# Substitutions in a nanobody designed against an Rv3235 family protein

Target, an Rv3235 family protein from *Tessaracoccus*: MLHKTSAHAGAQRPRTSGSPPPRQAIGLATAVVESLFGRRPLHHLRQHLSANAFESLAAGRESGQFLRSTIGSWRCQMPTSTAAEVCISVSLHGRWLVCVMRLDLLKQWRCSEFHILGA

Starting nanobody, numbered sequentially along the chain: QVKLEESGGGLVQAGGSLRLSCAASERSLVTKPMAWFRQAPGAEREFVAVIFASQRSTYYADSVKGRFTISRDNAKVTVYLQMNNLKREDTAVYFCAVIERPGRSAGFVKADYWGQGTQVTVSS

Structure prediction before any mutation:
Amino acid sequence: MLHKTSAHAGAQRPRTSGSPPPRQAIGLATAVVESLFGRRPLHHLRQHLSANAFESLAAGRESGQFLRSTIGSWRCQMPTSTAAEVCISVSLHGRWLVCVMRLDLLKQWRCSEFHILGA
Amino acid sequence: QVKLEESGGGLVQAGGSLRLSCAASERSLVTKPMAWFRQAPGAEREFVAVIFASQRSTYYADSVKGRFTISRDNAKVTVYLQMNNLKREDTAVYFCAVIERPGRSAGFVKADYWGQGTQVTVSS
């Protein structure tokens, strides 16, 4: 009897855990970062973020610090079929920071948490 | 006020291993990402690793990837950092951090709560 593996962080694995993240979840994560960079209107995302995630994104956007930022690498993992946890490295003045997001599928994908890590 | 208590630091030879622990005082933090940062003498604090509340998703700085493993025990509200194949460049004070609230302009690049740190010294 063959059991699916429970490890999915970068490992080759069960078909459900090895499946790519849904397009809508990837699209939302990308849109959040584009808005952080000032390249997407913040109000387009309002219904797609929790209040706390929206405040964090708005604060980062209002700082103006990320206008010239670029995306480095990213990783998306799905702890469940209805949840995505995304890390995206972003540049800031020659340093790399990490955007950390939790996305959840309700009626549609929604960013429940957004944080910027690093000094 | 939230308190974070790091432990497990010390002096180790290059190639050796250490395991850091950080216990949080508030159970409510089990729903939040927890992270490790480090600061070498004369340098800015830098990101090391983060783990989500799910305990499934992790992300590492390139300089430690493959050598360090972050984990957490939500029952104990504790995050761990297993450090293998240590190098002199890993010498630093290691801080655990919890990300709880939306950041301000200056605050969003830093974690919301920090421990006092634990010294790791890697000798050649």

All structures and effects described here are computed predictions and may not correspond to real binding.

## 1. R56H + Y59V

In binder CDR2, R56 rests against target P79 and forms a backbone hydrogen bond with Q77. Binder Y59 hydrogen-bonds to target S73 and lies across R75, C87 and V98. Replacing both is predicted to be severely damaging, and the starting design remains the current lead. No reliable binding pose emerges. Valine lacks tyrosine's reach and hydroxyl, a plausible cause, although R56H may contribute.

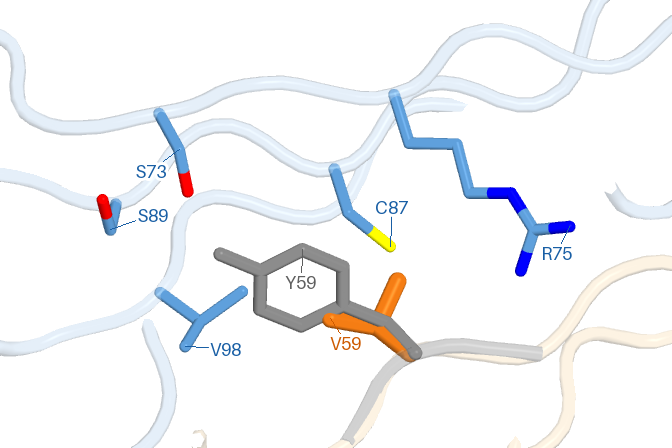
Y59V overlaid on the earlier pose near target S73, R75, C87 and V98, with the old side chain gray, the new one orange and target residues blue. Each close-up shows one of several predicted models, with close polar atoms joined by dashes; the description keeps to bonds found in a majority of the models.

## 2. F52R + F108Y

Binder F52, in CDR2, sits against target E85, C87, V100 and M101, while F108 in CDR3 contacts target F66 and I116. The calculation disfavors this design. The pose shifts: R52 keeps E85 and V100 and hydrogen-bonds to the target backbone at V86 and M101, but leaves C87, and Y108 makes no lasting contact. The binder framework gains contacts with target R95 and W96, while binder S54 loses its bond to E85. A flexible, charged chain may suit this largely nonpolar patch less well than a ring.

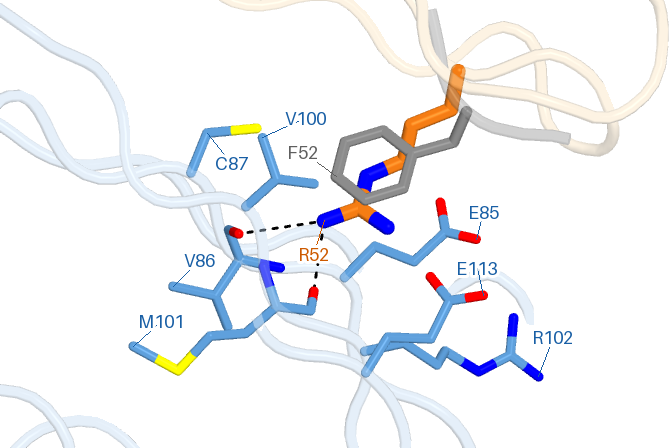
F52R with target E85, V86, C87, V100 and M101.

## 3. S57R + V109L

Binder S57 lies against target Q77 and E85 and hydrogen-bonds to the latter; V109 in CDR3 touches target L97. A large loss is predicted when both are enlarged. The nanobody can no longer be placed with confidence. Arginine could in principle pair with E85, but may be too long for the space serine occupies. The effect of leucine cannot be separated.

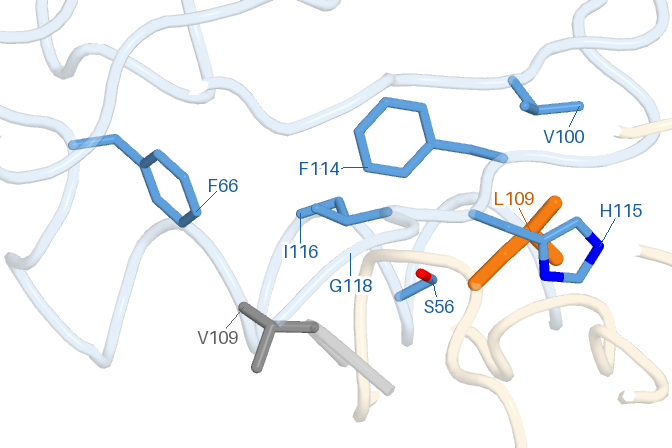
V109L overlaid on the earlier pose near target F66, H115 and I116.

## 4. S57A + K110S

Here the hydroxyl through which binder S57 bonds to target E85 is removed, and CDR3 residue K110, which only grazes target I116, is shortened. The pair is predicted to destabilize the complex strongly. A57 still contacts Q77 and E85 but lacks the hydrogen bond, and binder T58 loses its backbone bond to target R75. S110 gains contact with target H115 and hydrogen bonds to the I116 backbone. The polar contacts of CDR2 appear to be worth more than these additions.

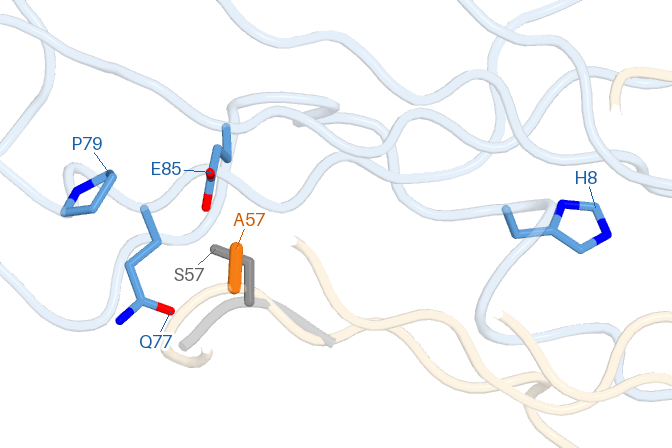
S57A with target Q77, P79 and E85.

## 5. S54R + R56N + Y59K

All three positions lie in binder CDR2. S54 hydrogen-bonds to target E85 and touches P79, R56 meets Q77 and P79, and Y59 spans S73, R75, C87 and V98. This combination is heavily disfavored by the calculation. It yields no trustworthy pose. Arginine may crowd the serine site, and lysine replaces a ring with a positive charge near target R75, but no single substitution can be blamed.

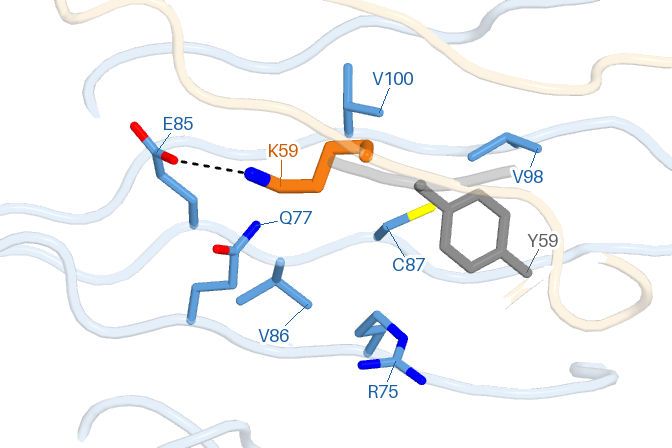
Y59K with target R75, C87 and V98.

## 6. A53P + F108V

Binder A53 in CDR2 has no persistent target contact, whereas F108 rests on target F66 and I116. The result is a large predicted loss. P53 just brushes target E85, V108 makes no lasting contact, and binder R56 comes away from target P79. Proline may restrict the backbone between the contacting residues F52 and S54, although these modest contact changes do not fully explain the loss.

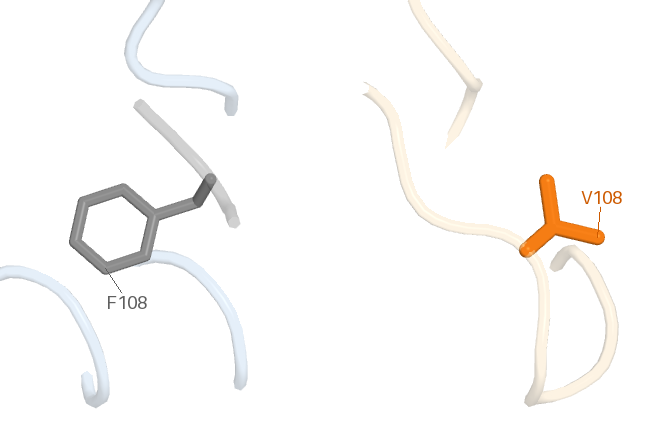
F108V, with the earlier binder overlaid on the new pose and no target residue near enough to draw.

## 7. R101K + V109S

In binder CDR3, R101 lightly touches target H115 and V109 contacts target L97. This design is favored by the calculation, and both substitutions are carried forward in the current lead. K101 remains marginal at H115. S109 now hydrogen-bonds to H115 and pairs backbone to backbone with target I116, while binder G103 gains a backbone bond to target S56. A small polar residue plausibly lets the loop settle along this stretch of target, though V109S is not tested alone.

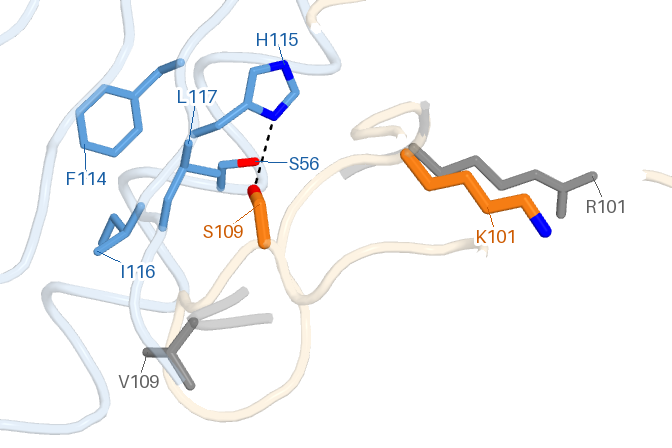
V109S + R101K near target S56, H115 and I116, with the earlier binder overlaid on the new pose.

## 8. R104S + G107T

Binder R104 forms a salt bridge with target E55, and G107, also in CDR3, skims target S56, A59, G60 and I116. Relative to the current lead, the pair is predicted to destabilize the complex. S104 has no stable contact. T107 forms a backbone bond with target I116, but binder S109 loses its own, and binder F108 exchanges target L97 for S63. Binder Y59 adds a bond to target S89. Replacing the flexible glycine may rearrange the loop unfavorably; the lost salt bridge need not be the cause.

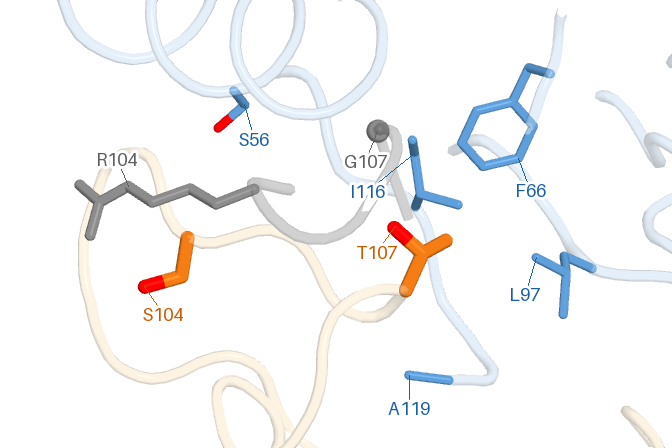
G107T + R104S near target S56, L97 and I116, with the earlier binder overlaid on the new pose.

## 9. E100L + R104S

Two charges are removed from binder CDR3: E100, in slight contact with target H115, and R104, paired with target E55. The design is predicted to be highly damaging. Neither new residue holds a target contact. In CDR2, S54 leaves target P79, and R56 and T58 lose their backbone bonds to target Q77 and R75, respectively. That loosening probably matters, but the contacts do not show how CDR3 substitutions produce it.

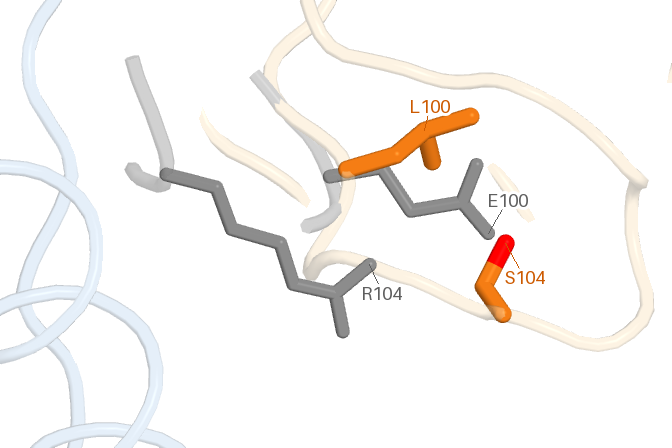
R104S + E100L, with the earlier binder overlaid on the new pose and no target residue in range.

## 10. E100L + P102G + F108S

Binder E100 grazes target H115, P102 sits against target N52 and E55, and F108 contacts target F66, L97, I116 and A119. The calculation predicts a loss. L100 makes no steady contact, G102 forms a backbone bond to target S56, and S108 only brushes A119. Despite some gains elsewhere, including binder V50 against target V100, the binder loses its S54 contact with P79, a T58 bond to R75 and the R104 salt bridge. Both E100L designs thus weaken CDR2 contacts, suggesting an indirect role for the glutamate.

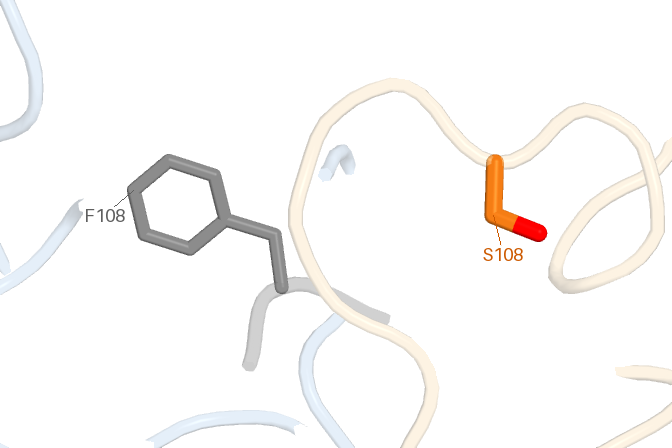
F108S, with the earlier binder overlaid on the new pose and no target residue close enough to show.

## 11. Y59R + R104I

Binder Y59 bonds to target S73 and covers R75, C87 and V98, while binder R104 pairs with target E55. These substitutions are strongly disfavored by the calculation. As in the earlier designs that replace Y59, no dependable pose is found. Arginine would bring like charge near target R75, but the shared result with valine and lysine points more toward loss of the tyrosine itself. Each case includes other substitutions, so this remains an inference.

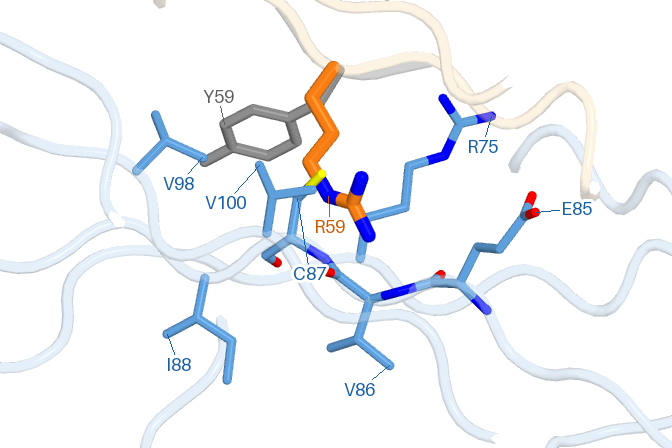
Y59R overlaid on the earlier pose near target R75, C87 and V98.

## 12. S54T + P102G + F108S

Binder S54 touches target P79 and bonds to E85. P102 contacts target N52 and E55, and F108 contacts target F66, L97, I116 and A119. Together the substitutions are predicted to destabilize the complex. T54 preserves the serine's contacts, while G102 and S108 make none consistently. The pose moves, bringing binder F47 into a backbone bond with target W96 but breaking the binder's E44 salt bridge to R95, V50 contact with L117 and T58 backbone bond to R75. These losses may explain the outcome; whether threonine's extra methyl group causes them is unresolved.

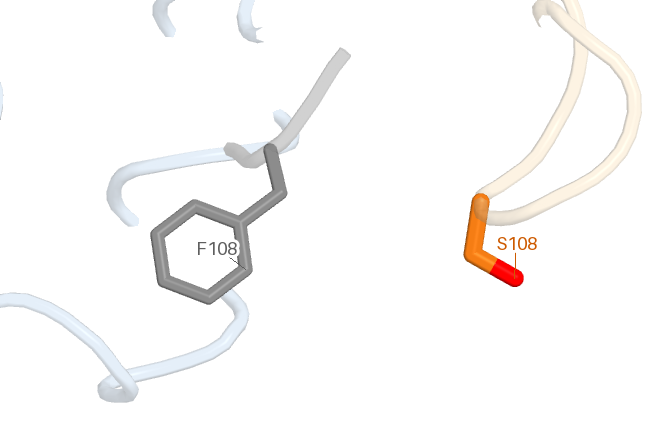
F108S, with the earlier binder overlaid on the new pose and no nearby target residue to draw.

## 13. R56V + P102G + R104S

Binder R56 contacts target P79 and bonds through its backbone to Q77. In CDR3, P102 meets target N52 and E55, and R104 forms the salt bridge with E55. This design is predicted to be advantageous and becomes the current lead, with all three substitutions retained. V56 keeps the P79 contact without the Q77 bond, and binder R45 gains target A119. G102 and S104 have no lasting contacts, and binder G103 releases target S56. A compact nonpolar valine may suit the proline ring, but the contacts alone do not explain the gain. The E55 salt bridge appears dispensable here.

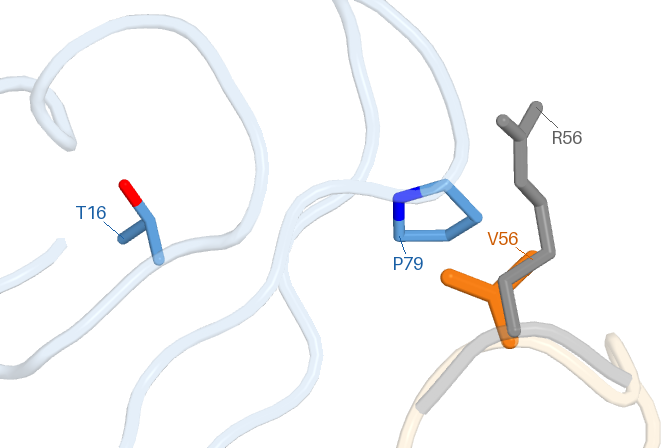
R56V with target T16 and P79.

## 14. P33V + F108S

Binder P33 in CDR1 lightly touches target E113 and H115, and F108 now lies against target Q65 and F66. The calculation predicts a gain, and both substitutions enter the current lead. The pose shifts, V33 only grazes E113, S108 has no persistent contact, and binder R45 leaves target A119. No added contact accounts for the improvement. F108S also appears in two disfavored designs, so its effect may depend on context, or P33V may be responsible.

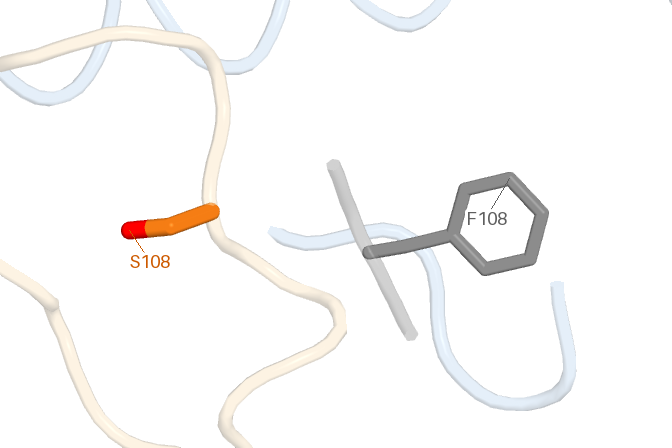
F108S, with the earlier binder overlaid on the new pose and no target residue within drawing range.

## 15. F52Y + S54P

A hydroxyl is added to binder F52, which contacts target E85, C87, V100 and M101. Proline replaces binder S54, which touches target P79 and bonds to E85. The pair is predicted to be severely damaging, leaving the current lead unchanged. In a shifted pose, Y52 keeps E85 and V100, trades C87 and M101 for R102, and hydrogen-bonds to target E113, which also forms a salt bridge with binder K32. P54 makes no stable contact, binder V50 leaves target V100 and L117, and binder V56 leaves P79. The new polar contacts seem not to compensate for the lost packing and E85 bond.

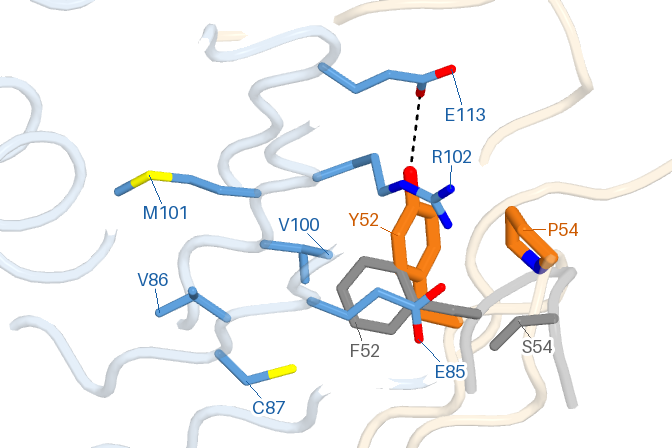
F52Y + S54P with target E85, C87, V100, M101, R102 and E113.

## What the predictions favor

Design 14 is the best overall, with a confidently modelled interface and a large predicted gain over the start. It carries P33V + R56V + R101K + P102G + R104S + F108S + V109S.

Final sequence: QVKLEESGGGLVQAGGSLRLSCAASERSLVTKVMAWFRQAPGAEREFVAVIFASQVSTYYADSVKGRFTISRDNAKVTVYLQMNNLKREDTAVYFCAVIEKGGSSAGSSKADYWGQGTQVTVSS

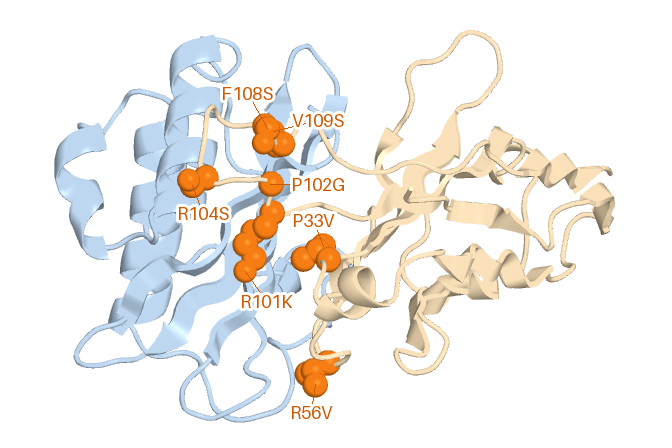
The final complex, with the target pale blue, the binder pale orange and side chains that differ from the start as orange spheres.

The predictions favor an interface centered on binder CDR2 against the target's strands, although no substitution is tested alone. Binder position 52 appears to need phenylalanine over target C87, V100 and M101, and position 59 tyrosine, spanning target W74, R75, C87 and V98 and bonding to S73. Small hydroxyl-bearing serines at binder positions 54 and 57 engage target E85, T58 hydrogen-bonds to target R75 and Q77, and valine suits position 56 beside target P79.

Nonpolar binder residues F37, F47, V50 and I99 gather around target L117, and binder E44 pairs with target R95. These positions are never varied, so only their modelled contacts support them. Much of CDR3 accepts small residues, with glycine at 102 and serine at 104, 108 and 109.

The calculation disfavors designs that replace binder F52 or Y59, put arginine at 54 or 57, remove the hydroxyl at either position, or introduce proline at 53 or 54. Designs with E100L or G107T also fare worse. New peripheral hydrogen bonds are not predicted to repay disruption of the CDR2 contacts.